Reading a minibinder interface with an M15A peptidase domain

The starting design was a helical minibinder of 94 residues, set against a peptidase M15A C-terminal domain-containing protein from Prevotellaceae. Every structure and binding effect described here was computed, and none was measured.

Target sequence: MAKDIILSEHFRLSEFTNSYMAKRLGIDNTPSLAVVSNLQQLCRHVLEPLRQYAGCPIIISSGYRCPSLNQAVGGVSKSQHLVGEAADIVLPSTAVGRQWLCWLMTQKFDQLIFERASVKSTTFWIHVSYRQDGHNRQQVIDGLTKI

Starting binder sequence: EVDYKEYFGDIDEETFEKIKKKVEKILERIEKGEKEDPEKLAKALKKLLKYFKNKNMKEIISQQIEIVENPEEFEIFVFDNGIANILRALLRAR

Predicted complex (target, then binder):
Amino acid sequence: MAKDIILSEHFRLSEFTNSYMAKRLGIDNTPSLAVVSNLQQLCRHVLEPLRQYAGCPIIISSGYRCPSLNQAVGGVSKSQHLVGEAADIVLPSTAVGRQWLCWLMTQKFDQLIFERASVKSTTFWIHVSYRQDGHNRQQVIDGLTKI
Amino acid sequence: EVDYKEYFGDIDEETFEKIKKKVEKILERIEKGEKEDPEKLAKALKKLLKYFKNKNMKEIISQQIEIVENPEEFEIFVFDNGIANILRALLRAR
């Protein structure tokens, strides 16, 4: 209970499940074992290789979201965050983000979305997902956050 | 264990422990769900920024400061885990 579950060499479960919004609203964001399994595969196949390529820690801004949390943050009803298949990665800059995106495009993934908070924002992130069932779409989207 | 040199380079242990104590207080308020004063958070992050050696981490921290200081760009899901995960990573460093 108090101990953090190790998902991979550099990633702990709490990096994907802890949420300021969940704490504030009293939402229990405890994942199922199936969600933990999905997060482990996301770490193994996507995030650890990215960390090795990037040469720096990879910071997760959003990971698993239970249904109540997903609704509270305005997530879509079929979000892969709901099942632990997706993570949002904080970017140092758009230039580094493009480098990471281009490299990730050579790897196995389900979705890669280059996102911005709004048309005026200088804040960008990469949404990446991986499906352990093998039905990875290799879908790349130039996304914009709705205003 | 995470090597603190990935973040800060070579700093003395006394300085590292002072940084961790400040980080612990901020993270405890965030984990309790208490609203953190954006101005206070930005100031704390600016003090931490001075210790970072890794270029990408410096840019990430700078980005977080800009988000906190600009309410119209403050997105709940961008803030939701990003700040806390940076703070947790700092507490795990040795």

Binder helices 4 and 5 made most of the interface. On helix 4, Asn56, Met57, Glu59 and Ile60 covered a largely nonpolar patch of target loops formed by Cys56, Pro57, Ile59, Val90 and Pro92. On helix 5, Asp80, Asn81 and Asn85 hydrogen bonded to the target's backbone between Glu15 and Met21 and at Ile60 and Ser61. Helix 1 reached target Arg51 and Pro57, while helix 2 and the loop after it met target Tyr20.

1. The first variant combined Lys35Ile, Ile76Phe and Phe79Met. Lys35, in a loop, and Phe79, on helix 5, had grazed target Tyr20, and Ile76 had rested on target Met21 and Val73. With these mutations in place, predicted binding was stronger than for the starting design, and all three were carried forward. Met79 settled against target Val73, while Phe76 only brushed target Ala117 and Thr123, and Ile35 still grazed target Tyr20. Flexible methionine may have fitted better than a rigid ring, but its contribution was not isolated.

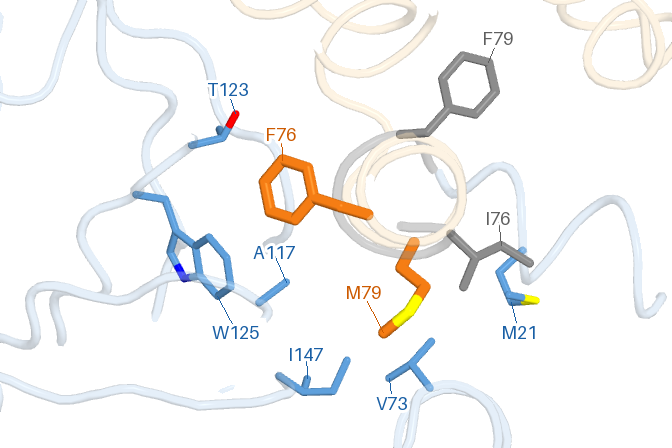
Phe79Met and Ile76Phe are shown with old side chains in gray, new ones in orange, and target residues including Met21, Val73 and Thr123 in blue. Each close-up shows one of several predicted models, with close polar atoms joined by dashes; a bond that most other predictions lack is treated as absent in the text.

2. Next came Glu6Asp, Met79Ile and Asn85Arg. Glu6, on helix 1, had formed a salt bridge with target Arg51, Met79 had touched target Val73, and Asn85 had hydrogen bonded to the backbone of target Glu15 and Ile60. In the model, the variant behaved as a severely compromised binder. Asp6 kept the salt bridge, but Ile79 found no stable partner, and Arg85 traded the bond to target Ile60 for one to target Asn18. Lost packing at position 79 or the bulk of arginine could have been responsible.

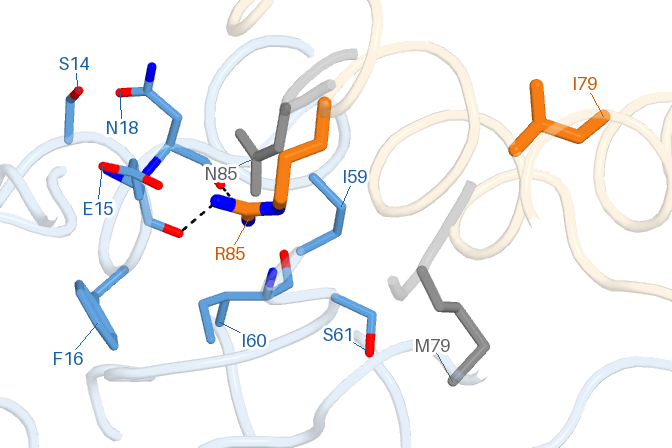
Asn85Arg and Met79Ile are shown with target Glu15, Asn18, Ile59 and Ile60.

3. Glu73Ile, Asn81Ile and Arg88Tyr replaced three polar residues. Loop residue Glu73 had hydrogen bonded to target Ser121, and Asn81 to the backbone of target Asn18, on which Arg88 also leaned. When these were tried, binding dropped sharply, per the model. Ile73 lay against target Ala117 and Tyr88 stayed on target Asn18, but Ile81 merely skimmed target Ser61. An isoleucine side chain cannot hydrogen bond, which plausibly explained the cost.

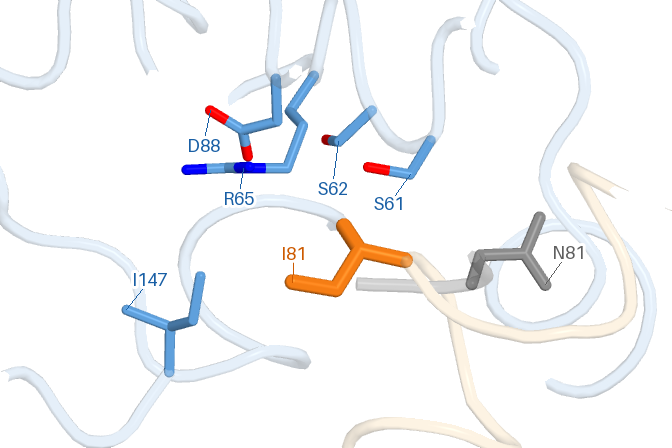
Asn81Ile is shown with target Ser61, Ser62 and Arg65.

4. Gly33Leu added a side chain to a loop position that had scarcely reached target Tyr20. Relative to the running best, computed binding persisted essentially unchanged, and the mutation was not kept. Leu33 rested on target Lys23, a new contact that apparently added little.

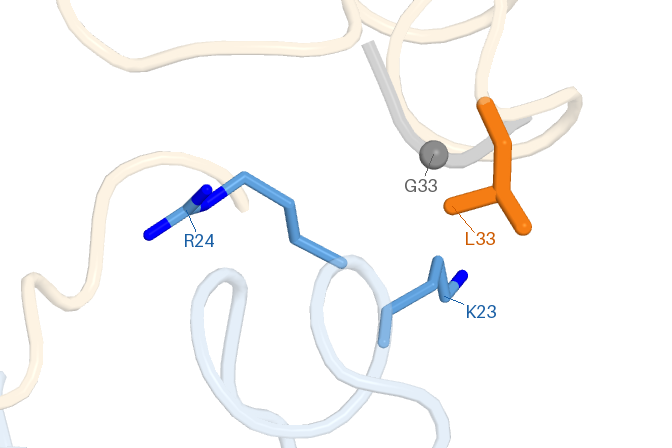
Gly33Leu is shown with target Lys23 and Arg24.

5. Gly33Leu returned alongside Glu73Lys and Asp80Gly. Gly33 had grazed target Tyr20, Glu73 had hydrogen bonded to target Ser121, and Asp80 by now only brushed target Ser61. This variant's predicted binding outperformed the running best, so all three mutations were retained. Leu33 lay across target Tyr20, Lys23 and Arg24, whose ring and carbon chains offer nonpolar surface. Lys73 lightly touched target Thr122 and Thr123, and Gly80 stayed near target Ser61. Since Gly33Leu alone had been neutral, the gain probably required replacing at least one of the acidic residues.

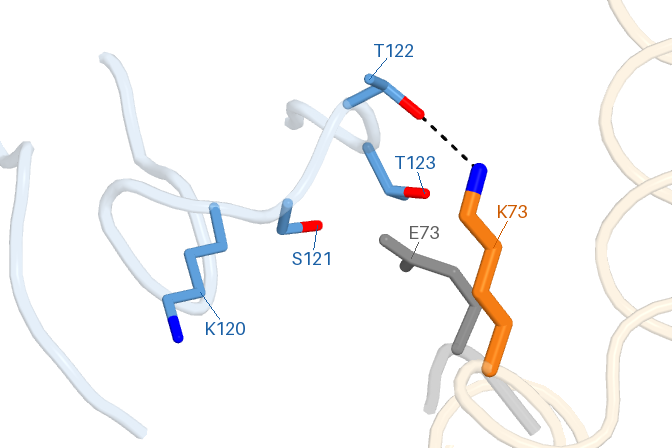
Glu73Lys is shown with target Lys120, Ser121, Thr122 and Thr123.

6. This variant carried Met57Trp, Lys73Ser and Leu91Gln. Met57 had spanned target Pro57 and Ile59, Lys73 had skimmed target Thr122 and Thr123, and Leu91, on helix 5, had no regular target partner. With these applied, binding was predicted to be greatly reduced. The binder shifted, Trp57 kept only target Ile59, and neither Ser73 nor Gln91 engaged the target. Binder Asn56 and Ile60 also lost packing, suggesting that the large indole displaced helix 4.

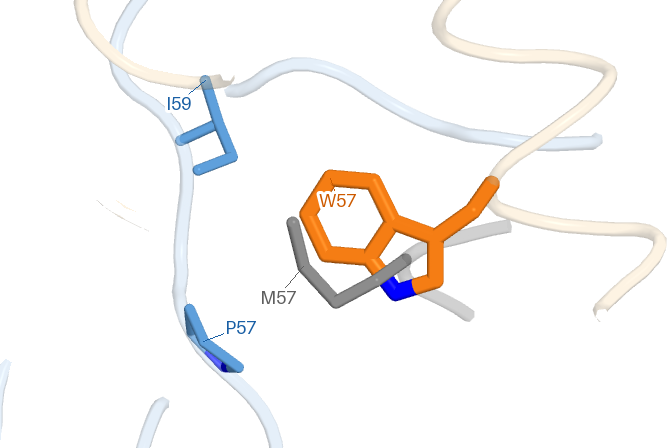
Met57Trp is shown with target Pro57 and Ile59.

7. Ile60Leu, Lys73Arg and Met79Phe came together. Ile60 had nestled among target Ile59, Val90 and Pro92, Lys73 had grazed target Thr122 and Thr123, and Met79 had met target Val73. With these in place, modelled binding was far weaker than for the running best. Leu60 lost target Ile59, Arg73 made no lasting contact, and Phe79 only brushed target Ser61. Each swap preserved chemical character, so side-chain shape was the likely problem.

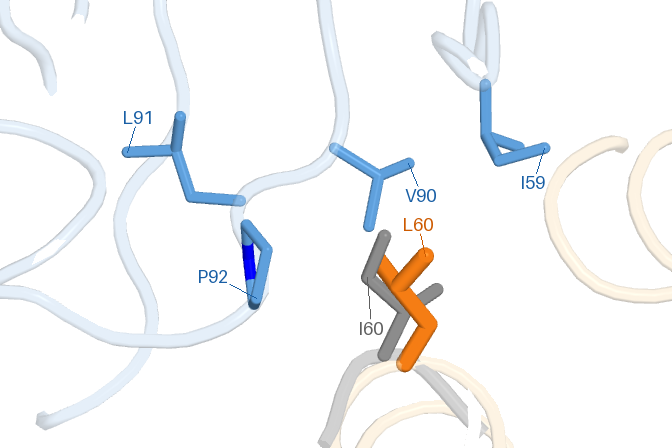
Ile60Leu is shown with target Ile59, Val90 and Pro92.

8. Asn56Ile, Met57Arg and Val78Trp altered helices 4 and 5. Asn56 had sat against target Cys56 and Pro92, Met57 against target Pro57 and Ile59, and Val78 against target Tyr20 and Met21. The variant behaved as a badly compromised binder in the prediction. It could not be placed reliably, so its contacts were unknown. A charge on the nonpolar patch and added bulk were both possible causes.

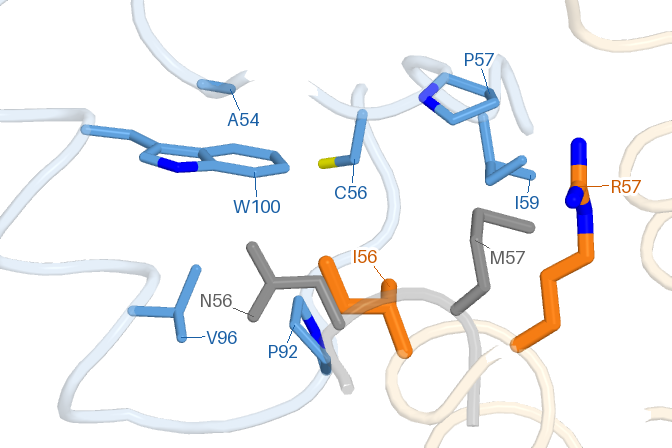
Asn56Ile and Met57Arg are shown with target Cys56, Pro57, Ile59 and Pro92.

9. Met57Ser, Glu59Lys and Asn81Ala followed. Met57 had covered target Pro57 and Ile59, Glu59 had touched target Pro92, and Asn81 had hydrogen bonded to the backbone of target Asn18, Tyr20 and Ser61. When they were tried, binding fell steeply, according to the model. No dependable arrangement of the complex emerged. Serine offers little nonpolar surface and alanine lacks a side-chain amide, so both helices may have lost their hold.

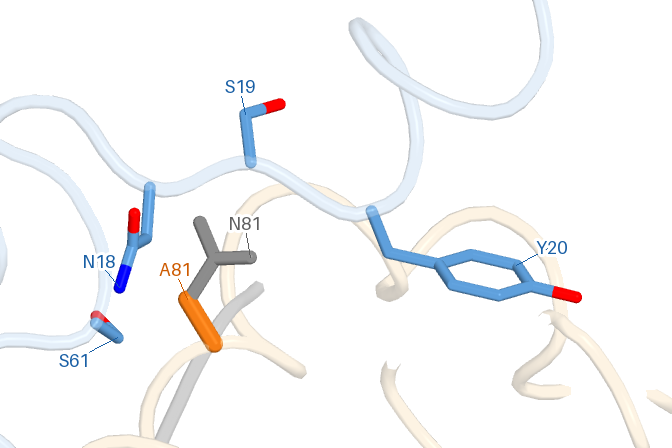
Asn81Ala is shown with target Asn18, Ser19, Tyr20 and Ser61.

10. Glu31Pro changed a helix 2 residue whose backbone had hydrogen bonded to target Lys23. Relative to the running best, predicted binding deteriorated markedly. Pro31 rested on target Tyr20, but the hydrogen bond vanished, and binder Leu33 came away from target Tyr20, Lys23 and Arg24. Proline restricts the backbone and lacks an amide hydrogen, so it probably reshaped the helix end and the adjoining loop.

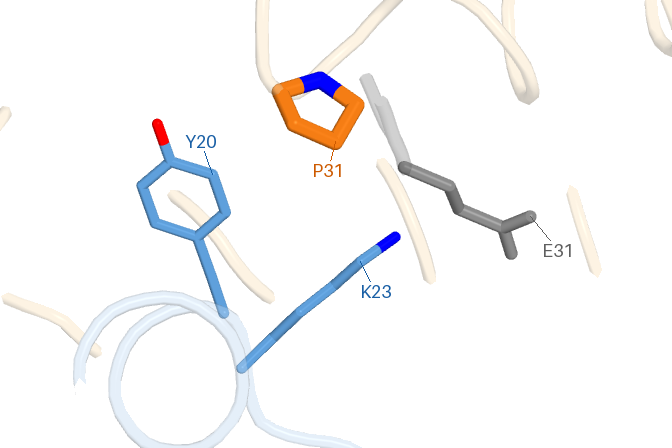
Glu31Pro is shown with target Tyr20 and Lys23.

11. Asn81His was made alone. Asn81 had lain against target Ser19 while bonding to the backbone of target Asn18, Tyr20 and Ser61. The variant's computed binding underperformed the running best by a wide margin. His81 retained only a faint touch on target Ser61. Histidine is polar too, so the site seemed to need the size and geometry of asparagine, consistent with the isoleucine and alanine variants.

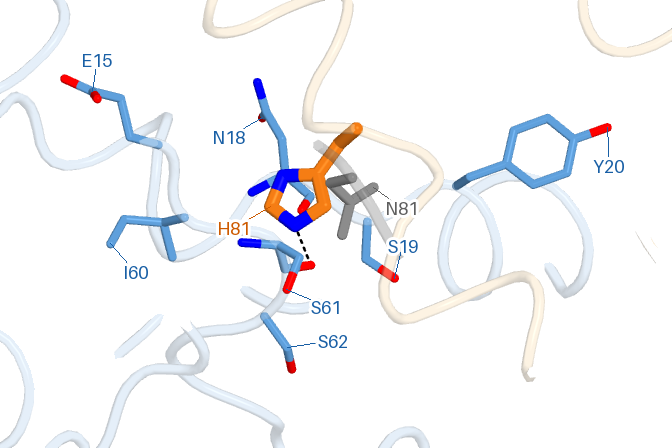
Asn81His is shown with target Asn18, Ser19, Tyr20 and Ser61.

12. Leu33Gly, Asn56Val and Val78Gly were combined. Leu33 had covered target Tyr20, Lys23 and Arg24, Asn56 had met target Cys56 and Pro92, and Val78 had touched target Tyr20 and Met21. With these applied, binding was expected to be much reduced. Val56 kept the same partners, but Gly33 offered only a backbone hydrogen bond to target Tyr20, and Gly78 hardly reached target Ser61. The glycines may have cost nonpolar packing, and Gly78 may also have loosened helix 5.

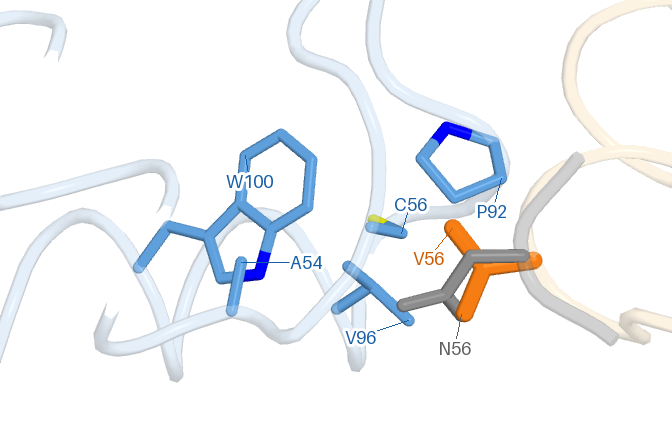
Asn56Val is shown with target Cys56, Pro92 and Trp100.

13. Asn54Ile changed a loop residue just before helix 4 that had hydrogen bonded to the backbone of target Gly55. With it in place, predicted binding was stronger than for the running best, and it was carried forward. Ile54 made no persistent target contact, and binder Ile60 lost its packing against target Ile59. The contacts did not explain the gain.

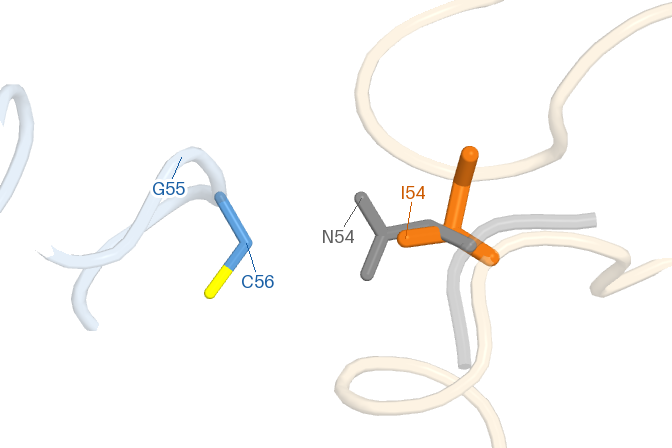
Asn54Ile is shown with target Gly55 and Cys56.

14. Tyr7Phe, Val23Ala and Val78Leu came next. Tyr7, on helix 1, had leaned on target Pro57, while neither Val23, on helix 2, nor Val78 had a stable target partner in the running best. The variant behaved as a compromised binder in the model. Phe7 kept target Pro57, Ala23 stayed clear of the target, and Leu78 reached target Tyr20. These contacts gave no clear reason, though the missing hydroxyl or altered packing within the binder might have mattered.

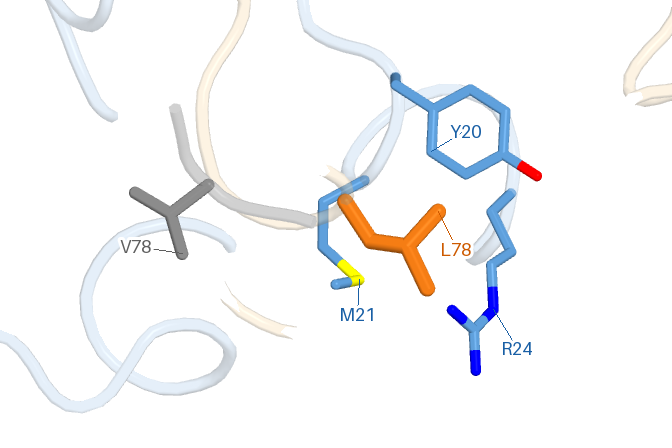
Val78Leu is shown with target Tyr20, Met21 and Arg24.

15. Met57Val shortened a side chain that had rested on target Pro57. When it was tried, binding dropped, per the model. Val57 still touched that proline. A short, beta-branched residue may have filled the site less well or suited the helix less than methionine did.

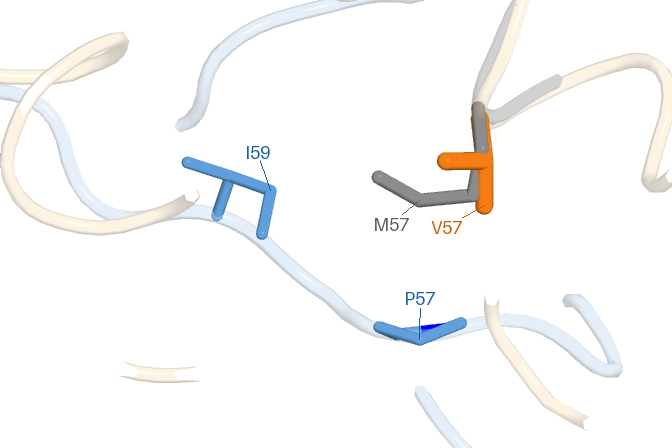
Met57Val is shown with target Pro57 and Ile59.

16. Tyr7Phe and Val78Leu were paired with the reversion Ile54Asn. Tyr7 had touched target Pro57, while Ile54 and Val78 had no consistent target contacts. Relative to the running best, computed binding deteriorated. Phe7 stayed on target Pro57, Asn54 grazed target Gly55 and Cys56, and Leu78 grazed target Tyr20 and Met21. Undoing the gain at position 54 probably contributed, though the other two mutations had also appeared in variant 14.

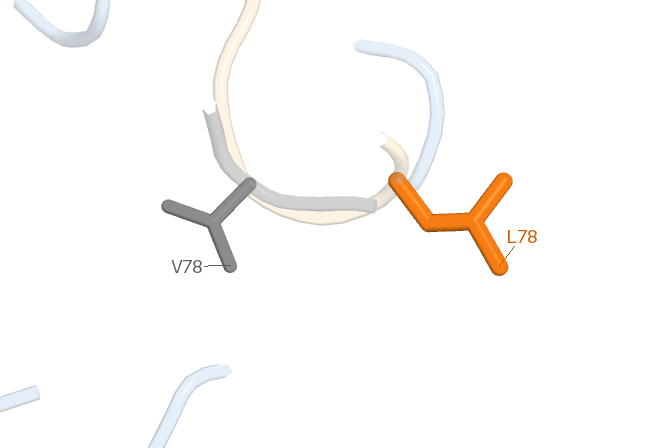
Val78Leu is shown with no target residue near enough to be drawn.

17. Glu59Lys reversed the charge of a helix 4 residue that had lain against target Pro92. This variant's predicted binding underperformed the running best. Lys59 kept that contact, and some packing was even gained elsewhere. The contacts left the loss unexplained, although less favorable electrostatics were a possibility.

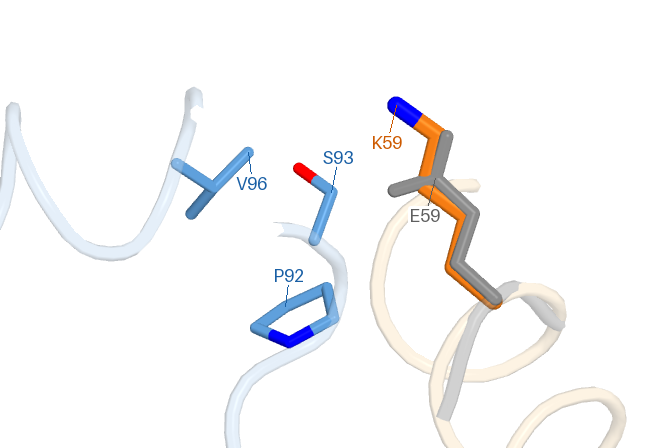
Glu59Lys is shown with target Pro92, Ser93 and Val96.

18. Tyr7Thr removed the aromatic ring that had rested on target Pro57. With it applied, binding was predicted to be greatly reduced. Thr7 still reached the proline, while target Glu15 lost packing with binder Asn85 and gained it with binder Arg92. Aromatic rings stack well on proline, and threonine probably could not replace that broad face.

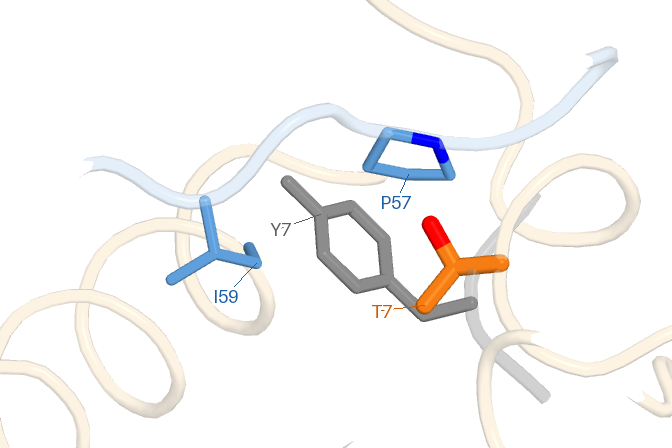
Tyr7Thr is shown with target Pro57 and Ile59.

The best design overall was variant 13, which carried Gly33Leu, Lys35Ile, Asn54Ile, Glu73Lys, Ile76Phe, Phe79Met and Asp80Gly. Its predicted binding was far better than that of the starting design, and its interface was modelled with confidence.

Final binder sequence: EVDYKEYFGDIDEETFEKIKKKVEKILERIEKLEIEDPEKLAKALKKLLKYFKIKNMKEIISQQIEIVENPEKFEFFVMGNGIANILRALLRAR

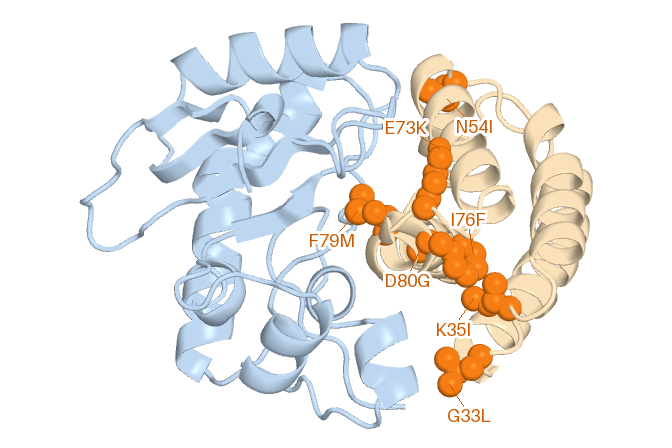
The whole final complex is shown with the target in pale blue, the binder in pale orange, and side chains that differ from the start as orange spheres.

For this target, the predictions favored small polar groups against exposed backbone, beside closely fitted nonpolar packing. On binder helix 5, that meant asparagine at position 81, bonded to the backbone of target Tyr20 and Ser61, and probably also at 85, bonded to that of target Glu15 and Ile60. Over target Pro57, they favored aromatic Tyr7 and flexible Met57. Beside target Pro92, they preferred glutamate to lysine at binder position 59. Binder Asn56 and Ile60 there, and Leu33 against target Tyr20 and Arg24, were supported only by combined mutations. Isoleucine was preferred at binder position 54 despite making no lasting contact. The predictions argued against replacing binder Asn81 or Met57, shrinking Tyr7, or putting proline at position 31, and less certainly against glycine or larger residues at position 78.